Biochemist: The target is a TetR/AcrR family transcriptional regulator from Actinomycetes, with this sequence: MYRSETARAAPPGSSVHTAIVDAAVTCIRQHGIERASISAIALRAGVSRPTVYAYFETRDALVGAAMERTAADVAGRVVASARRRARTAAEFAVEALVVARREFRKEPAFYPISHARTDPWAVDQQLTEEALAMTRAILAPIVDYDPRLEPHLDEITETLVRWLLSLLMYDTPRTSTEPKLRAYLRRVVVLPQIGHE

The starting design is an 86-residue minibinder: MSERERRRLERDLRRLLRAIERGDVEKARELAFRIQRDNGASPFFFLFVMSGVMPESFGLPLSEREAVEWAKRVVRRFAKYHGIEV

The two are predicted to dock like this:
């Protein structure tokens, strides 16, 4: 049984709640977390400050919800883009890496972690049981290409996280553009062959 | 980190653990974000905590007990990194 949520969420769709979260995501992207005030968000959402407070008791809760939405959007874009290009599990893994690197480089919230300069704790957490389980949940669609991969999904996930961390930290001529990166990864990304006959 | 900053962090971590234990999702979200903002630049502390607070939103098949322990492990690992026992 999951814990009950105390947030006063409006119905999905054209709801005021959605408009407020969307405005917060945009404010953070354009101006940074520090300048994403309730007043700025309300203005962008086209609502009053009291209306924002009806849905989010504090600024920190609203910014947190915007960060959750951003993370979900990034994960969704990685999977959707990989599915569009991939016909095999290996191709899915390659595309997931290419798109994930692009997304992390573009999102201000993830930028410091991409360079590993300002948050050593966060870098240290990327291979913990919790981080790998979250990443595994995102990568689970890879088994749609070959169900025999499921017993190996933990290893596949760890391998792809290690590749991604390296690709975010370092660049060479081989990885300098997406076509070059894709060509390189297609040559070297290999998935388990267990059950292949 | 100053002694004042350390005492504030410890207080906020203990408040976060209490919110997690009682299932107060909105307070947990608020505190996890505040702690991350005040003590780190990246969203990963926040997201790892919230994955235990709201595991279904992250696609995690955790029982209520497992989810609480998951979130608390993340908080305690962060505390230990900063030399704090909670």
């Amino acid at each position: 049984m999951y814990r009950s949520e105390t947030a006063r969420a409006a119905p999905p769709g054209s709801s005021v709640h959605t408009a407020i979260v969307d405005a917060a995501v945009t404010c953070i992207r354009q101006h940074g977390i520090e300048r994403a005030s309730i007043s700025a968000i309300a203005l962008r959402a086209g609502v009053s400050r009291p209306t924002v407070y009806a849905y989010f008791e504090t600024r920190d809760a609203l910014v947190g919800a915007a960060m959750e939405r951003t993370a979900a959007d990034v994960a969704g874009r990685v999977v959707a883009s990989a599915r569009r290009r991939a016909r095999t599990a290996a191709e899915f893994a390659v595309e997931a890496l290419v798109v994930a690197r692009r997304e992390f480089r573009k999102e201000p919230a993830f930028y410091p972690i991409s360079h590993a300069r300002t948050d050593p704790w966060a870098v240290d957490q990327q291979l913990t049981e919790e981080a790998l389980a979250m990443t595994r949940a995102i990568l689970a669609p890879i088994v749609d290409y070959d169900p025999r991969l499921e017993p190996h999904l933990d290893e596949i996930t760890e391998t792809l996280v290690r590749w991604l961390l390296s690709l975010l930290m370092y660049d060479t001529p081989r990885t300098s553009t997406e076509p070059k990166l894709r060509a390189y990864l297609r040559r070297v990304v290999v998935l388990p062959q267990i059950g292949h006959e | 980190m100053s002694e004042r900053e350390r005492r504030r962090l410890e207080r906020d971590l203990r408040r976060l653990l209490r919110a997690i234990e009682r299932g107060d999702v909105e307070k947990a979200r608020e505190l996890a974000f505040r702690i991350q903002r005040d003590n780190g630049a990246s969203p990963f502390f926040f997201l790892f905590v919230m994955s235990g607070v709201m595991p279904e939103s992250f696609g995690l098949p955790l029982s209520e007990r497992e989810a609480v322990e998951w979130a608390k492990r993340v908080v305690r690992r962060f505390a230990k990194y900063h030399g704090i026992e909670v």

Where does it sit on the target?

Structural biologist: On a mostly helical surface, where the target's hydrophobic Met67, Phe110, Trp121 and Met134 lie among its acidic Asp60, Glu68, Glu129 and Glu130. All structures and binding effects here are model predictions, not experimental findings.

Biochemist: Each trial mutates the best design so far, the parent sequence. What does W70S do?

Structural biologist: Predicted binding is improved. Trp70, in binder helix 4, lies against target Glu130 and Ala133, whereas serine only grazes Glu130. Binder Arg73 gains a salt bridge to target Glu129, so removing the bulky ring may give that arginine room. W70S joins the parent sequence.

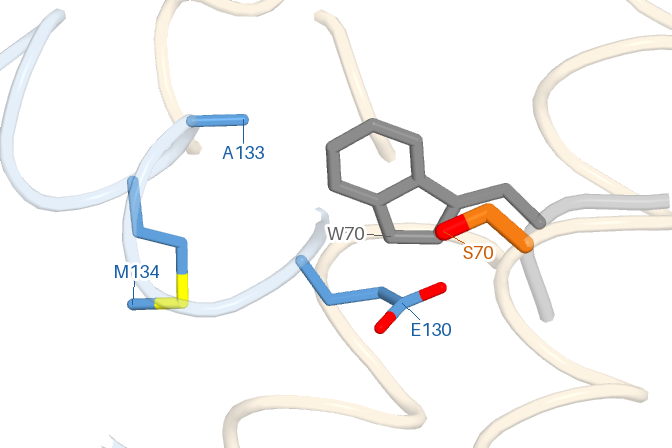
W70S, with the old side chain gray, the new one orange, and target Glu130, Ala133 and Met134 blue. Here and below, any dashes link polar atoms that lie close in one sampled model; the description keeps to bonds found in a majority of the models.

Biochemist: How does F58V fare?

Structural biologist: It is much less likely to bind, by the model. Phe58, in a binder loop, rests on target Met134; the shorter valine loses that contact and just brushes target Ala137, probably leaving the methionine less covered. Binder Ser42 also trades its hydrogen bond to target Asp119 for contact with Ala122.

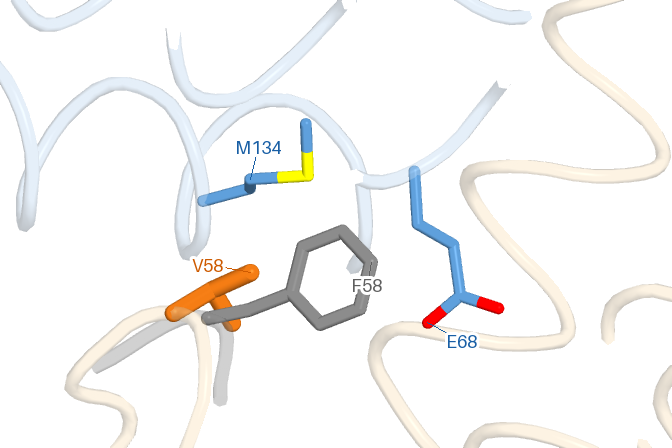
F58V beside target Glu68 and Met134.

Biochemist: And L47F?

Structural biologist: Predicted binding is greatly reduced. Leu47, in binder helix 3, touches target Ala71, and phenylalanine reaches Met67 and Phe110 as well. Added contact need not mean a better fit: the ring may shift the helix, and binder Ser42 loses its hydrogen bond to target Asp119.

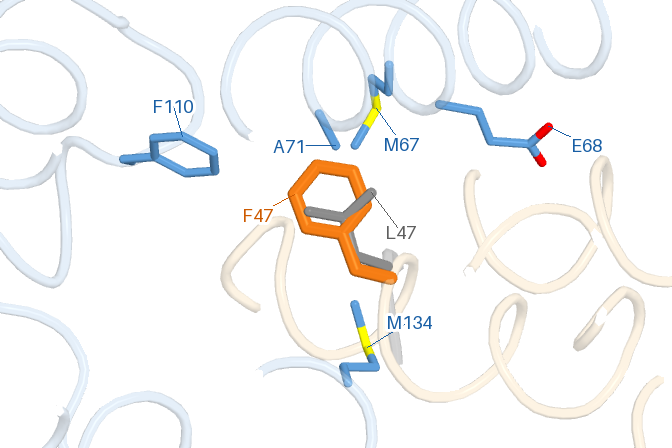
L47F among target Met67, Ala71 and Phe110.

Biochemist: What happens with F33Y+F46H?

Structural biologist: The design is more likely to bind, by the model. In binder helix 2, Tyr33 keeps the contacts with target Asp60, Val63 and Met67 but loses Ile33 and Gly64. In helix 3, His46 gives up target Met67 but stays against Gly64 and Glu68, now hydrogen bonding to the glycine's backbone and to the glutamate. A polar ring plausibly suits this acidic spot, though this trial alone cannot divide the credit. Both mutations are carried forward.

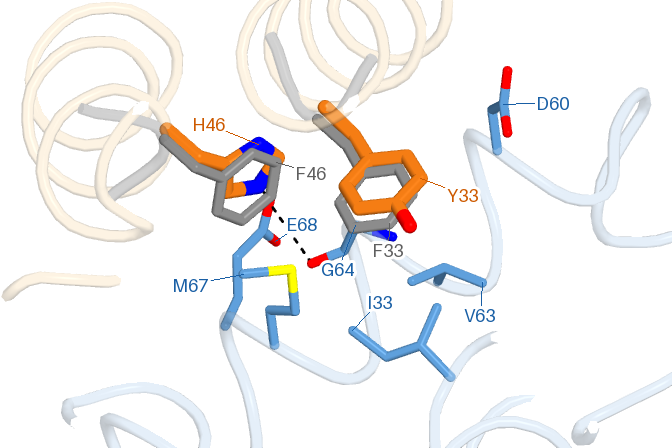
F33Y+F46H with target Asp60, Val63, Gly64, Met67 and Glu68.

Biochemist: What about R29K+L47M?

Structural biologist: Predicted binding is sharply reduced. Arg29, in binder helix 2, lies along target Ala61, Gly64 and Ala65 and forms a salt bridge with Glu68; lysine keeps only the bridge. At binder position 47, methionine leaves target Glu68 and Ala71 for Met134. Either change in packing could be responsible.

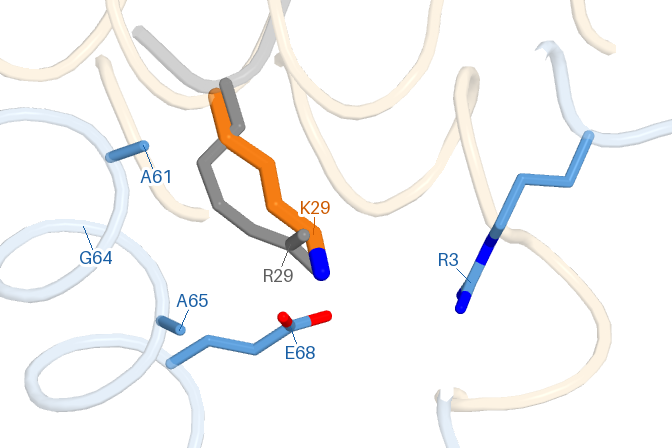
R29K near target Ala61, Gly64, Ala65 and Glu68.

Biochemist: And F44Y+F58M?

Structural biologist: By the model, this pair is far less likely to bind. Phe44, in binder helix 3, nestles against target Phe104 and Phe110, while tyrosine meets Gln126 instead, perhaps because its hydroxyl prefers polar surroundings. Binder Met58 only skims target Glu68 and Met134. Both positions lose hydrophobic contact, so neither can be singled out.

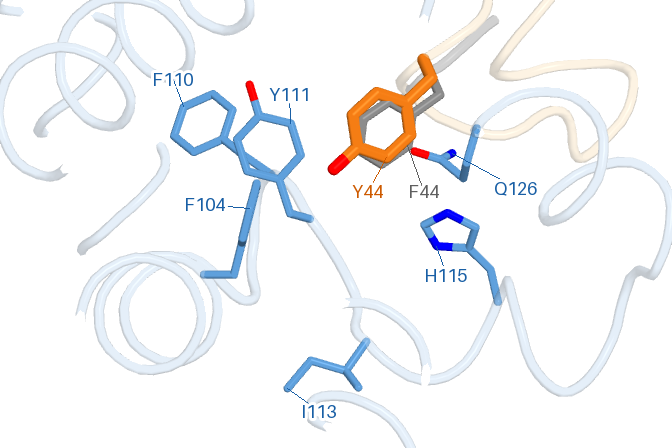
F44Y with target Phe104, Phe110 and Gln126.

Biochemist: What does E30A do?

Structural biologist: Predicted binding is essentially unchanged. Glu30, in binder helix 2, touches target Thr58 and Ala61 but sits near the like charge of Asp60. Alanine contacts target Asp60 and Ala61, so relief from repulsion may offset the lost threonine contact. The parent sequence keeps Glu30.

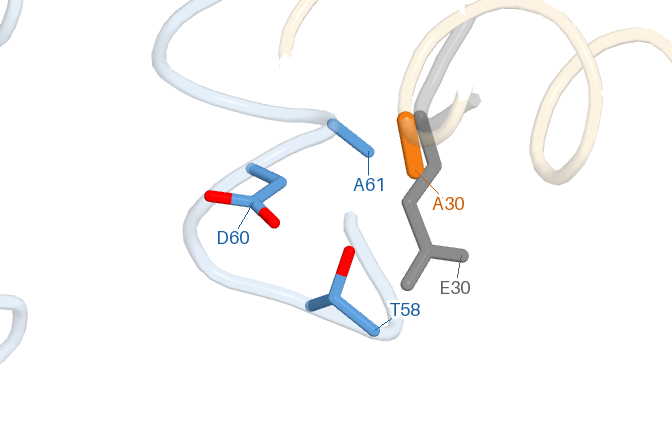
E30A beside target Thr58, Asp60 and Ala61.

Biochemist: What about the reversion Y33F?

Structural biologist: It is about as likely to bind, by the model. Either ring sits against target Asp60, Val63 and Met67, so the hydroxyl appears dispensable. This points to F46H as the source of the earlier pair's gain. Tyr33 stays in the parent sequence.

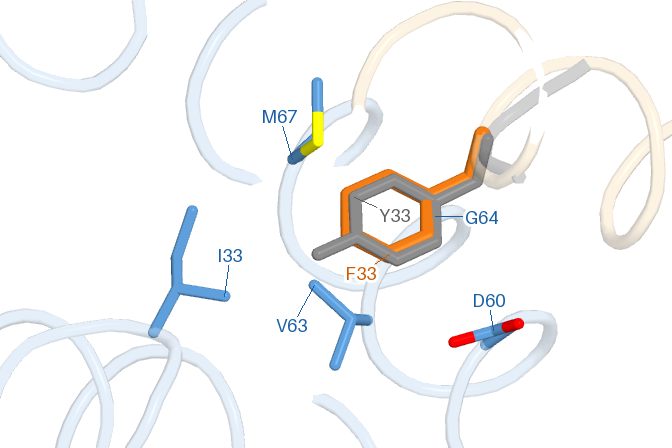
Y33F with target Asp60, Val63 and Met67.

Biochemist: And F45Y?

Structural biologist: Predicted binding is greatly reduced. Phe45, in binder helix 3, leans on target Trp121. The model cannot place the tyrosine variant reliably, so there are no new contacts to explain the result; a cost for burying the hydroxyl is only a guess.

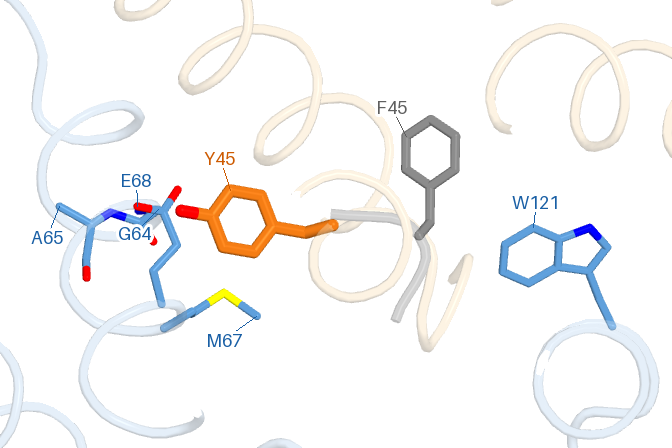
F45Y laid onto the parent sequence's pose, with target Met67, Glu68 and Trp121.

Biochemist: How does F48L compare?

Structural biologist: Predicted binding holds about level. In binder helix 3, leucine keeps phenylalanine's contacts with target Gln125, Ala131 and Met134 and adds Glu130, suggesting that hydrophobic bulk suffices here. Binder His46 loses its hydrogen bond to the backbone of target Gly64, so that bond may not be essential. The parent sequence retains Phe48.

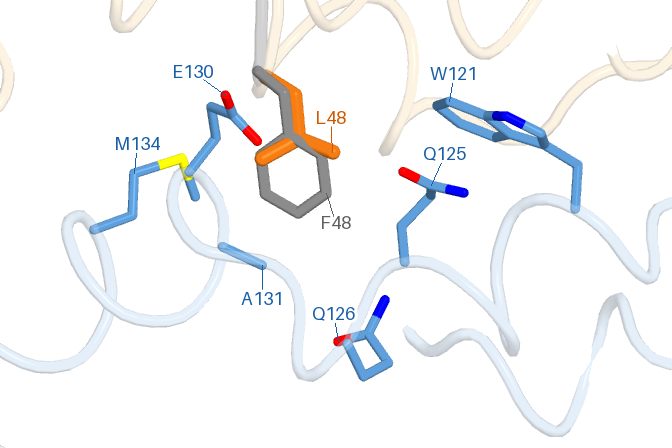
F48L among target Gln125, Glu130, Ala131 and Met134.

Biochemist: What happens with R29M?

Structural biologist: The design becomes much less likely to bind, by the model. Methionine preserves arginine's packing along target Ala61, Gly64 and Ala65 but cannot form the salt bridge to Glu68, which suggests that the charge matters. Binder Met54 also loses touch with that glutamate, and binder Arg77 loses its hydrogen bond to target Gln125.

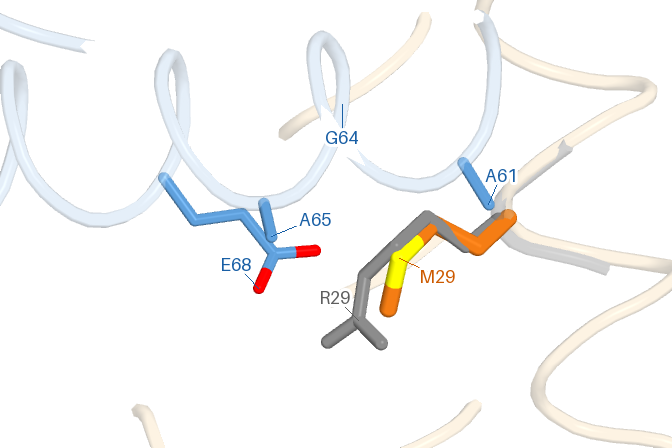
R29M near target Ala61, Gly64, Ala65 and Glu68.

Biochemist: And R29K+E30L?

Structural biologist: Predicted binding is strongly reduced. Binder Lys29 again keeps the bridge to target Glu68 without arginine's packing, and binder Leu30 scarcely reaches target Thr58, Asp60 and Ala61. Position 29 may need both charge and packing, but neither lysine trial isolates that mutation.

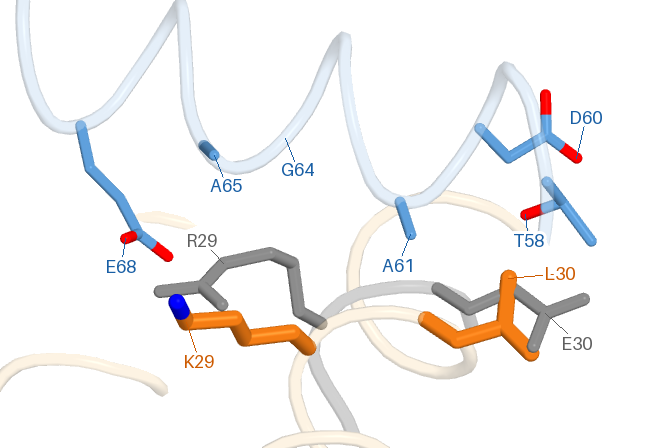
R29K+E30L with target Thr58, Asp60, Ala61 and Glu68.

Biochemist: What about S42V+R77Y?

Structural biologist: That variant is far less likely to bind, by the model. In the parent sequence, loop residue Ser42 touches target Ala122, while Arg77 in helix 4 hydrogen bonds to target Gln125, rests on Thr128 and pairs with Glu130. Losing that charge could be costly, but the variant's placement is uncertain and the valine may contribute.

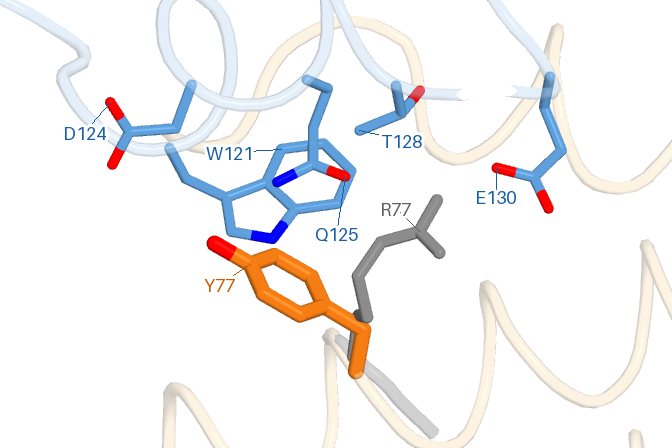
R77Y laid onto the parent sequence's pose, with target Gln125, Thr128 and Glu130.

Biochemist: What does R73Y do?

Structural biologist: It greatly reduces predicted binding. Arg73, in binder helix 4, forms salt bridges with target Glu129 and Glu130, which neutral tyrosine cannot do. That is the likely cause, although the model gives no dependable arrangement for the variant.

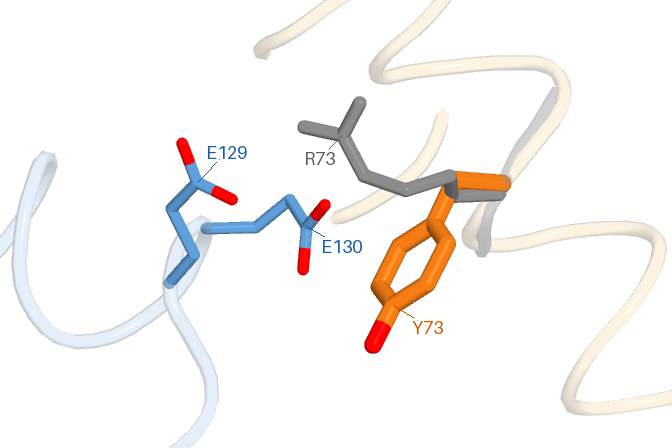
R73Y laid onto the parent sequence's pose, with target Glu129 and Glu130.

Biochemist: How does E30Y+Q36I fare?

Structural biologist: By the model, it is much less likely to bind. Binder Tyr30 keeps the contacts with target Thr58 and Ala61 and also lies against Asp60, which loses its salt bridge to binder Arg34. Further along binder helix 2, Gln36 rests on target Met67, which isoleucine hardly reaches. Either loss could matter.

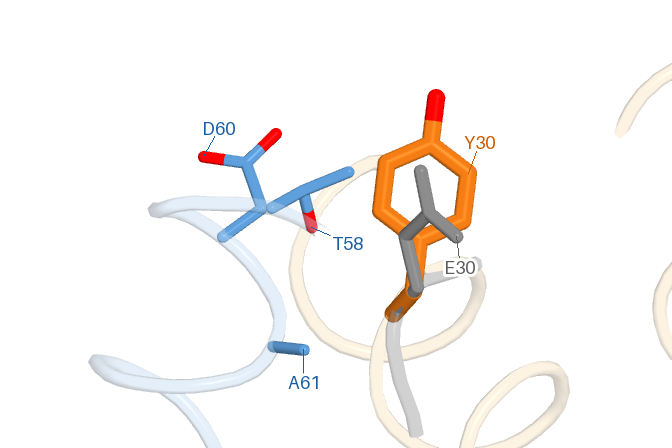
E30Y beside target Thr58, Asp60 and Ala61.

Biochemist: And R77M+Y81A?

Structural biologist: Predicted binding is sharply reduced. Binder Met77 still touches target Thr128 but loses the hydrogen bond to Gln125 and the salt bridge to Glu130. In the same binder helix, Ala81 still meets target Trp121, though with a far smaller side chain. The lost polar contacts are a plausible cause, but so is the missing ring.

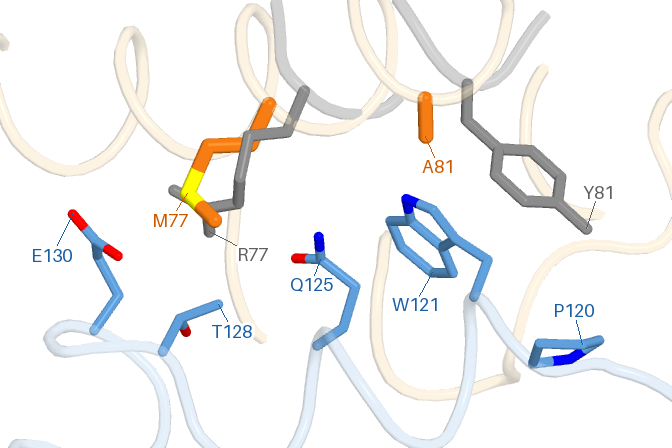
R77M+Y81A with target Trp121, Gln125, Thr128 and Glu130.

Biochemist: Which design is best overall?

Structural biologist: The one carrying W70S+F33Y+F46H, which by the model is much more likely to bind than the starting design and has a confidently predicted interface: MSERERRRLERDLRRLLRAIERGDVEKARELAYRIQRDNGASPFFHLFVMSGVMPESFGLPLSEREAVESAKRVVRRFAKYHGIEV

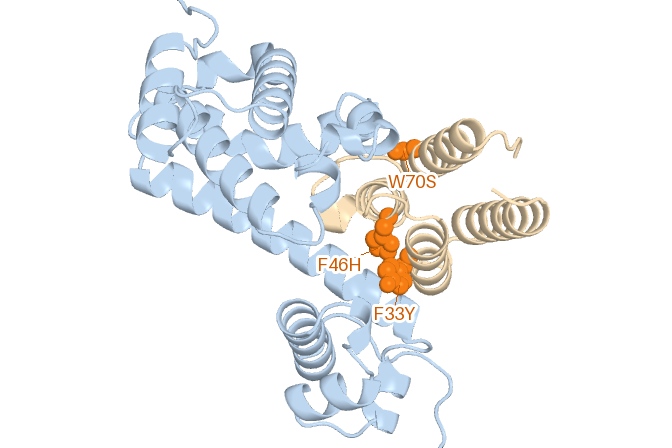
The final complex, with the target pale blue, the binder pale orange, and the side chains changed by W70S+F33Y+F46H as orange spheres.

Biochemist: So what does this target want from a binder?

Structural biologist: The predictions favor hydrophobic packing flanked by partners for the target's acids. That means binder Arg29 and His46 facing target Glu68, Arg73 facing target Glu129 and Glu130, and probably Arg77 beside it, with a small residue such as serine at binder position 70. Binder Arg34 and Arg37 pair with target Asp60, though neither is tested directly.

For packing, they favor binder Phe45 on target Trp121, Leu47 on target Ala71, Phe58 on target Met134 and, less certainly, Phe44 against the target's phenylalanines. The binder tolerates alanine at position 30, phenylalanine or tyrosine at 33, and leucine at 48. The predictions argue against removing the charge at binder positions 29 or 73, shrinking 58 to valine, enlarging 47 to phenylalanine, or adding a hydroxyl at 45.